Student: How does a nanobody hold a surface made mostly of greasy side chains and aromatic rings, with bare glycine backbone and two arginines mixed in? That is the problem posed by the probable chemoreceptor glutamine deamidase CheD from Methanomicrobiales. Here are the two chains, each numbered sequentially from its first residue.
Target, CheD: MADPVPPNGQTAMIGIGEYRVGSFPMMTIGLGSCIGLTLYDDSLKVGAMVHIMLPESAGREDRPGKYADTAIPLLLKELGAHGCKSRSLVAKMAGGACMFEYFGTNLNIGERNAEKVRALLKEHNIPLIKEDVGGKVGRSVTFHPASGGKVNVRRADGTTGVL
Starting nanobody: QVQLVESGGGSVQPGGSLRLSCVVSGYTDGDYPIGWFRQVPGKGLEWVSGIFELLYETYYADSVKGRFTISQDNAKNTVYLQMNSLKPEDTAMYYCAAFKLFGWSGEKYVYWGKGTQVTVSS

Here is the predicted structure of the unmutated complex.
Amino acid sequence: MADPVPPNGQTAMIGIGEYRVGSFPMMTIGLGSCIGLTLYDDSLKVGAMVHIMLPESAGREDRPGKYADTAIPLLLKELGAHGCKSRSLVAKMAGGACMFEYFGTNLNIGERNAEKVRALLKEHNIPLIKEDVGGKVGRSVTFHPASGGKVNVRRADGTTGVL
Amino acid sequence: QVQLVESGGGSVQPGGSLRLSCVVSGYTDGDYPIGWFRQVPGKGLEWVSGIFELLYETYYADSVKGRFTISQDNAKNTVYLQMNSLKPEDTAMYYCAAFKLFGWSGEKYVYWGKGTQVTVSS
């Protein structure tokens, strides 16, 4: 369930497995191996952001936004309730760092998250138009639906980017 | 804060068995991948095995496949490493580690135990 609109243009903070839908600014932090995913309808200036932790729910229902396979259908349902059609949406994502070098490629959760999100976006015919994924550094992102869907990325090494 | 305590190390003859335990506290059950690592003096740290209960997945280095089994008992907050058919090459200090999935680079993402010694010799 989406939270109410924050007052006076305050940025909505999005924790792990949480999501927001609307036109107000949205921020999530602590994207190590997790993915911050945005879906955006430029014609309506409406978007959604979710903080995805794991690629698959495996039947768990604790928080649908926590898992890529349940989060993306959830966002599409919520965006539809705001009048957005899936064919009008574009996606951006950030995160997916490899924080756990010791397990080798068998347990690169960041890569598995990013690949699952790509596959689900392709399945739903949603273009992924920008991404800032991988590497070894954590990220925070701020999403601005009212400003053309701009996504500002700040990385733990002090660098920044705009998606 | 996550804390890990290993136990179960000791001395055995080649072909013997040991079961290591790693009691993990300070986190919710099943949320963290847990791994076993080992170190021979003068050598680098070697990954041995891992378990991620949320994904129902277990992982093994090639050198231990078929001989070692990792498992997790969430009721006891304990991860086990059953080591069978032990070889002199398995002699090392064994560490368990818990891996957080989120946070900044530079935050503490990995919590280590202090280790338990395994010695395999005649």
């Amino acid at each position: 369930m989406a939270d109410p609109v924050p007052p006076n243009g305050q940025t909505a903070m999005i924790g792990i497995g949480e999501y927001r839908v609307g036109s107000f600014p949205m921020m999530t932090i602590g994207l190590g191996s997790c993915i911050g995913l945005t879906l955006y309808d430029d014609s309506l200036k409406v978007g959604a952001m979710v903080h995805i932790m794991l690629p698959e729910s495996a039947g768990r229902e604790d928080r649908p936004g926590k898992y890529a396979d349940t989060a993306i259908p959830l966002l599409l349902k919520e965006l539809g309730a705001h009048g957005c059609k899936s064919r009008s949406l574009v996606a951006k994502m950030a995160g997916g760092a490899c924080m756990f070098e010791y397990f080798g490629t068998n347990l690169n959760i960041g890569e598995r998250n990013a690949e699952k999100v790509r596959a689900l976006l392709k399945e739903h015919n949603i273009p992924l138009i920008k991404e800032d994924v991988g590497g070894k550094v954590g990220r925070s992102v701020t999403f601005h639906p009212a400003s053309g869907g701009k996504v500002n990325v700040r990385r733990a090494d002090g660098t920044t980017g705009v998606l | 804060q996550v804390q890990l305590v290993e136990s179960g190390g000791g001395s055995v003859q080649p072909g013997g068995s040991l079961r290591l335990s790693c009691v993990v506290s300070g986190y919710t059950d099943g949320d963290y991948p847990i791994g076993w690592f080992r170190q021979v003096p003068g050598k680098g740290l070697e990954w041995v095995s891992g378990i991620f209960e949320l994904l129902y997945e277990t992982y093994y280095a090639d050198s231990v496949k078929g001989r070692f089994t990792i498992s997790q008992d969430n009721a006891k907050n304990t991860v086990y490493l059953q080591m069978n058919s032990l070889k002199p090459e398995d002699t090392a200090m064994y560490y368990c580690a818990a891996f957080k999935l989120f946070g900044w680079s530079g935050e503490k993402y990995v919590y280590w135990g202090k280790g338990t010694q395994v010695t395999v010799s005649s």

Tutor: The greasy part calls for well-shaped nonpolar side chains, the glycines for backbone hydrogen bonds, and the arginines for negative charge. In the starting model, binder Glu57 already forms a salt bridge with target Arg112. Keep in mind that every structure and binding effect here comes from calculation, not from an experiment.

Student: Round one is Tyr59Phe, in CDR2. Tyr59 packs against target Phe103 and Leu107. Would you classify the variant as affinity-enhancing, affinity-reducing or neutral?

Tutor: Neutral, by prediction, so the best design so far keeps Tyr59. Phe59 still covers Phe103 and Leu107 and also meets target Asn106. The ring stays and only the hydroxyl goes, which suggests that the hydroxyl matters little.

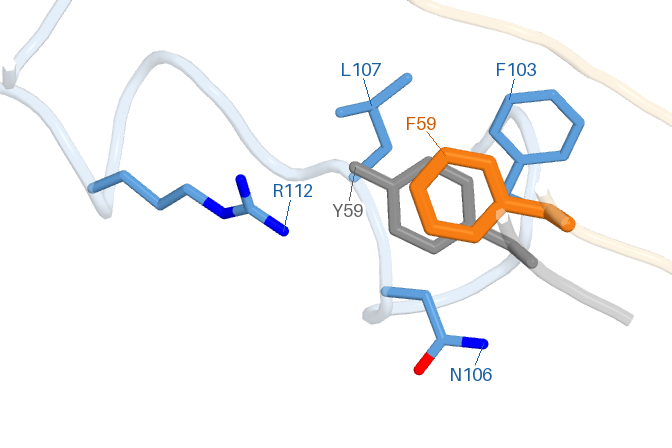
Binder Tyr59Phe near target Phe103, Asn106, Leu107 and Arg112, with the old side chain gray, the new one orange and the target blue. The close-ups each come from a single predicted structure, whose polar contacts are dashed; the text counts only contacts that most of the models share.

Student: Now Tyr59Leu, at the same spot over target Phe103 and Leu107. Is it an affinity-maturing change?

Tutor: No, the prediction is that it erodes affinity, and Tyr59 stays. The model can't place Leu59 with confidence. Leucine is greasy but has no ring, so an aromatic face probably matters here.

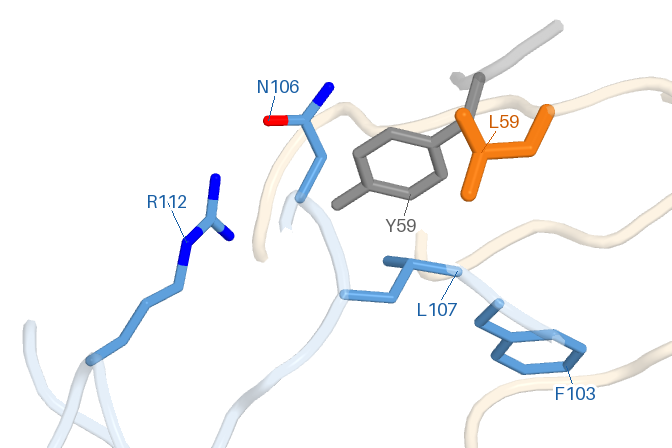
Binder Tyr59Leu near target Phe103, Asn106, Leu107 and Arg112.

Student: The next round joins two CDR3 substitutions, Gly103Ile + Tyr109Phe. Gly103 makes backbone hydrogen bonds with target Gly30 and Gly32, while Tyr109 packs on target Met99. What is the pair likely to do to binding?

Tutor: Likely enhance it, according to the model, so both are carried forward. Ile103 now packs on target Ile16 in place of those listed backbone bonds, and Phe109 touches Phe100 as well as Met99. Binder Leu55 and Leu101 also reach target Ile109. Added nonpolar contact may explain the gain, but the pair can't be split into separate credits.

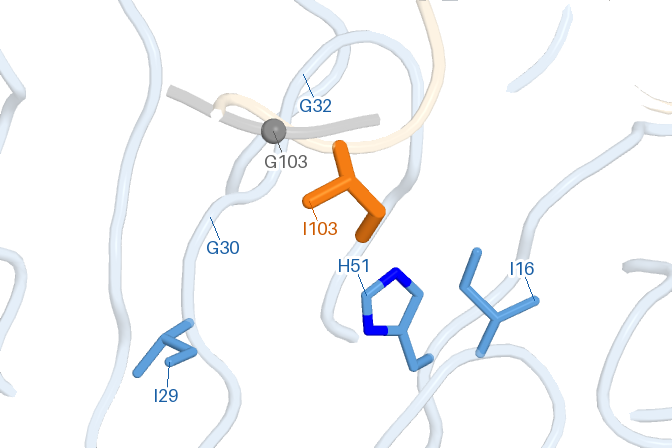
Binder Gly103Ile near target Ile16, Ile29, Gly30, Gly32 and His51.

Student: True or false: compared with the best design so far, Phe109Ile changes binding very little? Phe109 sits on target Met99 and Phe100.

Tutor: False; binding is predicted to deteriorate, and Phe109 remains. Ile109 has no steady contact with the target. Binder Asp31 and Leu101 pick up contacts with target Met53 and Phe100, apparently too little to compensate for the lost ring.

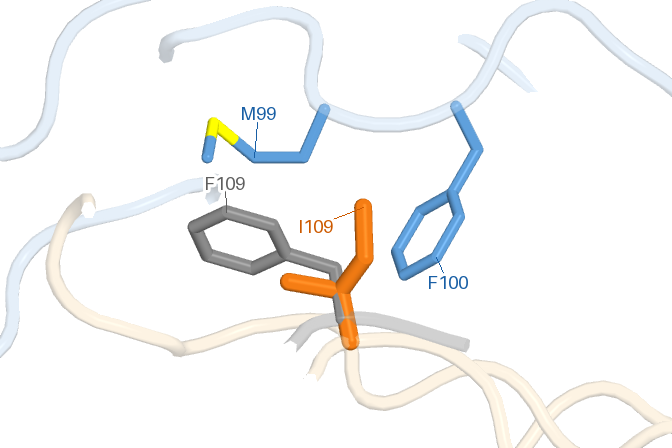
Binder Phe109Ile near target Met99 and Phe100.

Student: I only have budget for variants that improve binding. Does Tyr56Asn, in CDR2, qualify? Tyr56 rests on target Ala58.

Tutor: It doesn't; predicted binding goes down, and Tyr56 stays. Asn56 finds no steady partner. Binder Leu55 also loses target Ile109, and Phe102 trades target Leu54 for Ile16. A small polar side chain probably can't replace tyrosine's broad ring.

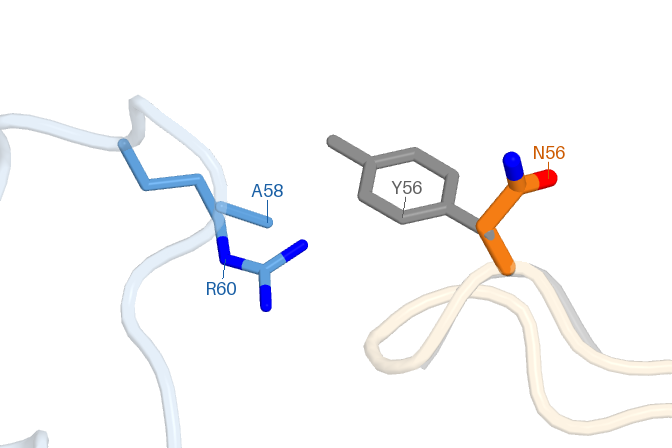
Binder Tyr56Asn near target Ala58 and Arg60.

Student: What's the likely effect of Phe99Ile? In CDR3, Phe99 packs among target Phe100, Tyr102 and Phe103.

Tutor: Likely a large loss in binding, on the computed ranking, so Phe99 is kept. The model has no trustworthy position for Ile99. Isoleucine is nonpolar too, so losing the aromatic ring among three others is the likelier problem.

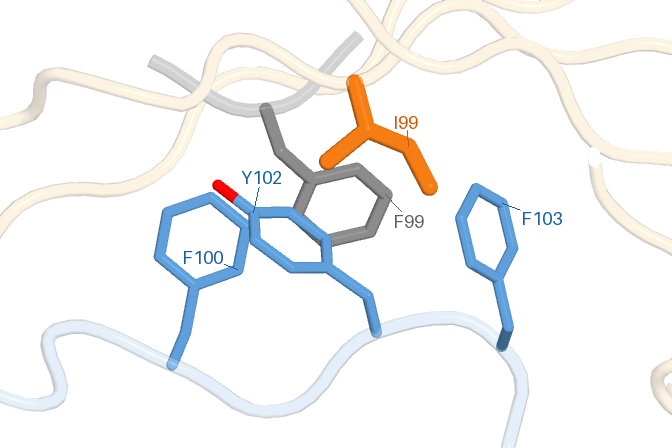
Binder Phe99Ile near target Phe100, Tyr102 and Phe103.

Student: How would you classify Gly35Asn, in CDR1: enhancing, reducing or neutral? Gly35 makes only slight contact with target Phe103.

Tutor: Neutral, as predicted, and Gly35 stays. Asn35 does pack on Phe103, and binder Trp104 gains target Gly32, Ala97 and Cys98. Yet binder Pro33 and Tyr59 both lose Phe103, and Leu55 loses Ile109. The gains and losses may simply cancel.

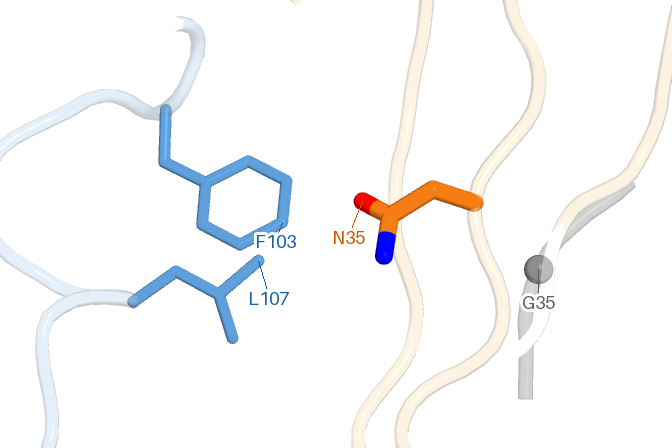
Binder Gly35Asn near target Phe103 and Leu107.

Student: Back to CDR2 with Tyr59Asn, where the tyrosine covers target Phe103 and Leu107. Would that mature affinity?

Tutor: No, it is expected to erode affinity severely, so Tyr59 holds its place. Asn59 can't be positioned reliably. It is smaller, polar and ringless, a poor match for a greasy patch.

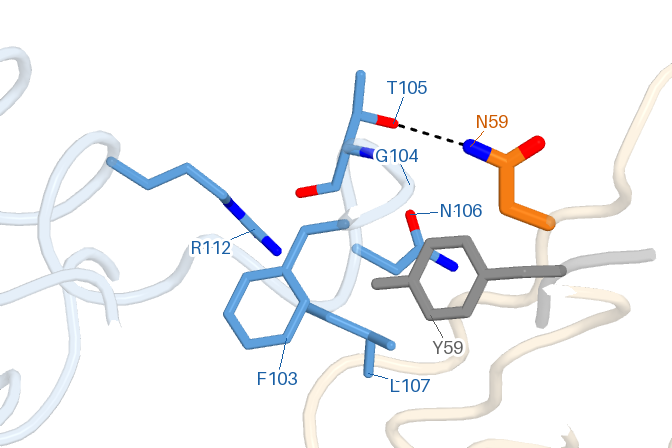
Binder Tyr59Asn near target Phe103, Gly104, Thr105, Asn106, Leu107 and Arg112.

Student: What is Phe52Ile + Phe102Met likely to do? Phe52, in CDR2, packs on target Leu54, Leu107 and Ile109. Phe102, in CDR3, packs on target Cys34, Met53 and Leu54, and its backbone bonds to that of Gly32.

Tutor: Likely diminish binding, in the model's view, and both phenylalanines stay. Neither new side chain is placed with confidence. Two rings vanish together, so this round can't say which one matters more.

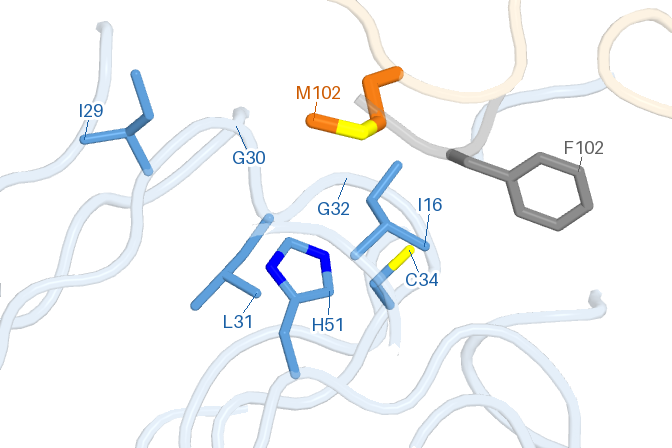
Binder Phe102Met near target Ile16, Ile29, Gly30, Leu31, Gly32, Cys34 and His51.

Student: True or false: Phe99Leu makes very little difference against the best design so far? The old ring meets target Phe100, Tyr102 and Phe103.

Tutor: False; binding is predicted to deteriorate badly, and Phe99 stays. Leu99 has no dependable placement. Like isoleucine, leucine offers grease without a ring, which again points to aromaticity.

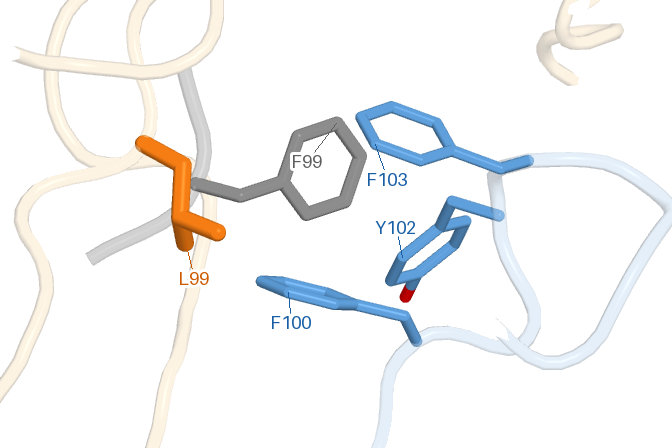
Binder Phe99Leu near target Phe100, Tyr102 and Phe103.

Student: Does the CDR3 pair Phe99Val + Trp104Leu qualify for my improvements-only budget? Phe99 has the same three aromatic partners. Trp104 packs on target Gly30, Met99, Val137, Gly138 and Ala156, with a backbone hydrogen bond to Gly30.

Tutor: It doesn't; predicted binding goes down, and neither substitution is kept. Val99 retains only target Phe100, Leu104 has no steady contact, and the whole binding pose shifts. Both replacements are smaller and lack rings, but their effects can't be separated.

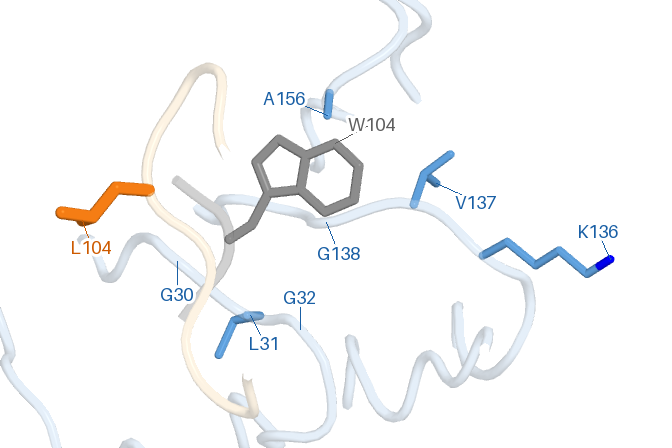
Binder Trp104Leu near target Gly30, Leu31, Gly32, Lys136, Val137, Gly138 and Ala156.

Student: What's the likely effect of Phe102Leu alone? Phe102 still has target Cys34, Met53 and Leu54, plus the backbone bond with Gly32.

Tutor: Likely a loss in binding, by computation, so Phe102 stays. Leu102 packs on target Ile16 and Gly30 instead, and the Gly32 bond is no longer seen. Binder Trp104 also loses target Gly138 and Ala156. The smaller, ringless side chain seems unable to hold the original contacts.

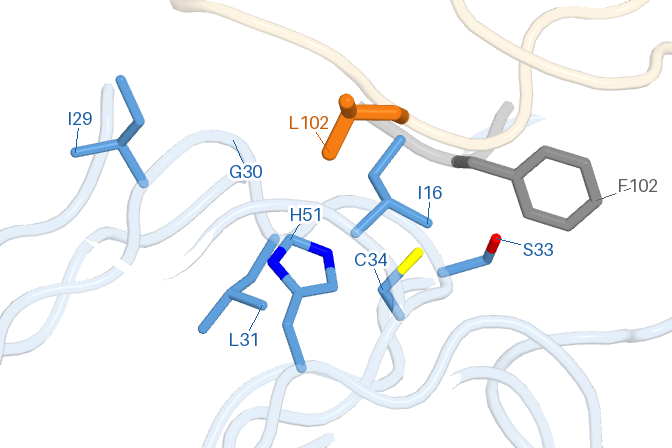
Binder Phe102Leu near target Ile16, Ile29, Gly30, Leu31, Ser33, Cys34 and His51.

Student: Please classify Leu101Ile, also in CDR3. Leu101 bonds through its backbone to target Ser33 and packs on target Tyr102 and Ile109.

Tutor: Affinity-enhancing, the model predicts, so Ile101 joins the best design so far. The Ser33 bonds and the Ile109 contact persist, while Phe100 replaces Tyr102. Binder Trp104 loses its packing on target Gly30. These contacts don't clearly explain the gain.

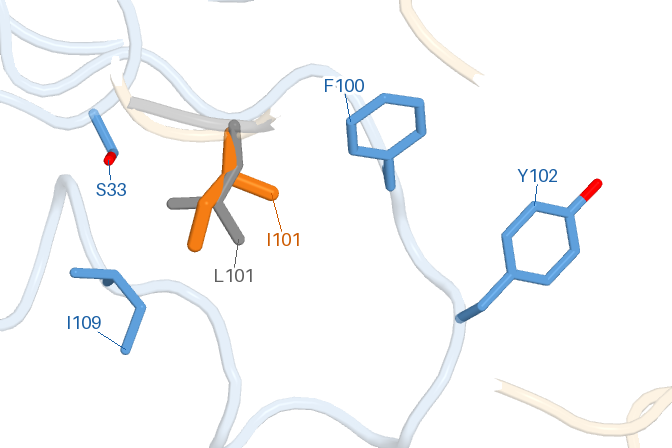
Binder Leu101Ile near target Ser33, Phe100, Tyr102 and Ile109.

Student: Would Leu55Ile, in CDR2, be an affinity-maturing change? Leu55 packs on target Leu54 and Ile109.

Tutor: Yes, it is predicted to mature affinity, and Ile55 is carried forward. Oddly, Ile55 keeps target Leu54 but drops Ile109, so the contact list offers no reason for the improvement.

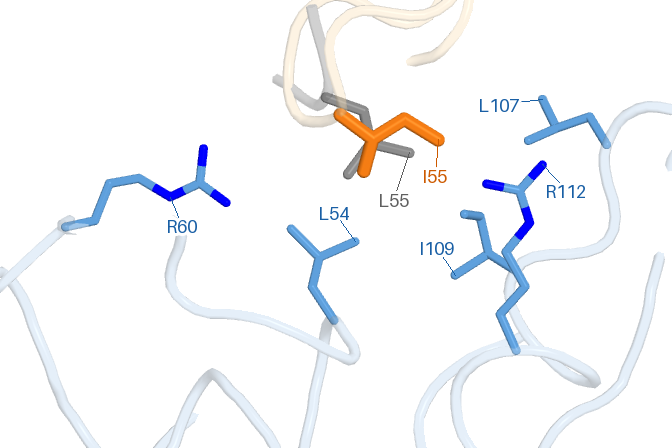
Binder Leu55Ile near target Leu54, Arg60, Leu107, Ile109 and Arg112.

Student: What is the CDR2 pair Gly50Pro + Leu54Met likely to do? Gly50 scarcely meets target Phe103. Binder Leu54 packs on the target's own Leu54, and its backbone bonds to target Arg60.

Tutor: Likely diminish binding greatly, on the prediction, so both original residues stay. Neither newcomer gets a confident position. Proline's rigidity could disturb the loop, but nothing here isolates it from the methionine.

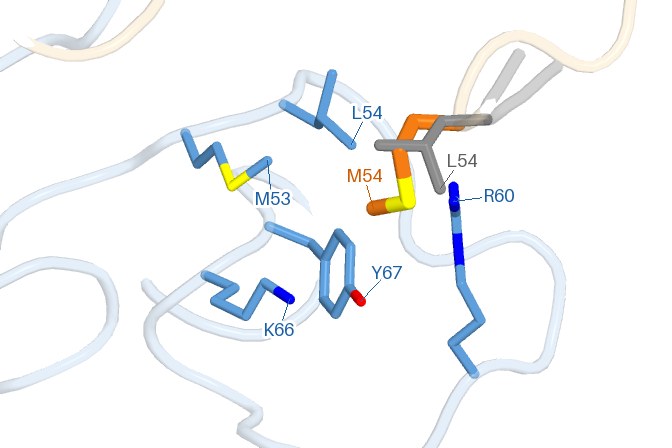
Binder Leu54Met near target Met53, Leu54, Arg60, Lys66 and Tyr67.

Student: True or false: Tyr59Lys changes binding very little? Tyr59 now touches target Phe103, Asn106 and Leu107.

Tutor: False; binding is predicted to deteriorate sharply, and Tyr59 stays. Lys59 keeps only Leu107. A flexible, positively charged chain probably suits this greasy patch poorly.

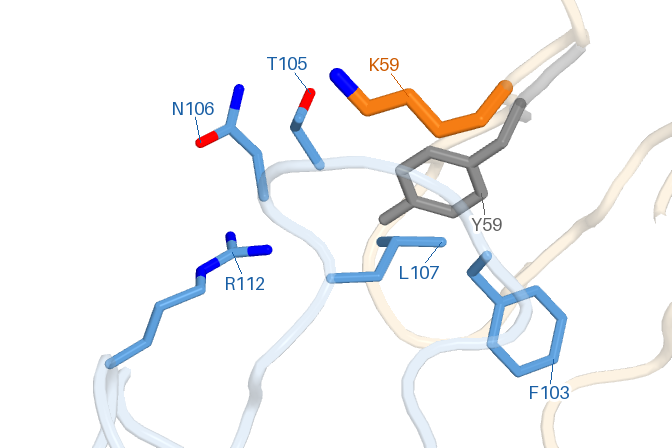
Binder Tyr59Lys near target Phe103, Thr105, Asn106, Leu107 and Arg112.

Student: So which design ends up on top?

Tutor: The one carrying Leu55Ile, Leu101Ile, Gly103Ile and Tyr109Phe. It is predicted to bind far better than the start, though the model is only moderately confident in its interface.
Final nanobody: QVQLVESGGGSVQPGGSLRLSCVVSGYTDGDYPIGWFRQVPGKGLEWVSGIFELIYETYYADSVKGRFTISQDNAKNTVYLQMNSLKPEDTAMYYCAAFKIFIWSGEKFVYWGKGTQVTVSS

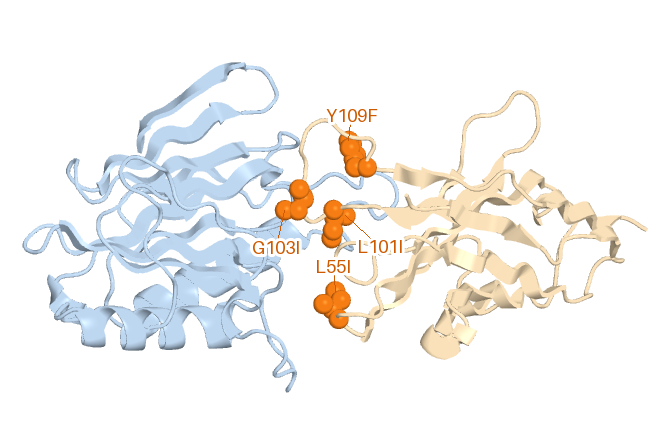
The whole final complex, with the target pale blue, the binder pale orange and the side chains that differ from the start shown as orange spheres.

Student: What does this target want from a binder, then?

Tutor: The predictions favor aromatic rings at the core positions. Binder position 59 accepts tyrosine or phenylalanine over target Phe103 and Leu107, but not leucine, asparagine or lysine. Position 99 wants phenylalanine among the target's aromatics: isoleucine and leucine both cost a great deal, and valine fares poorly in a pair. Phenylalanine also beats leucine at 102 and isoleucine at 109, and tyrosine beats asparagine at 56. Phe52 and Trp104 look worth keeping, though each was replaced only alongside another residue.

Isoleucine is favored over leucine at 55 and 101, for reasons the contacts don't show. It also looks good at 103, where its share of the credit is tied up with Tyr109Phe. Position 35 tolerates asparagine without benefit. Keep the backbone bonds to target Gly32, Ser33 and Arg60, and keep Glu57 opposite Arg112, a sensible charge match that no round tests. Avoid polar or charged side chains at 59, ringless ones at 99, and the untangled pair of proline at 50 with methionine at 54.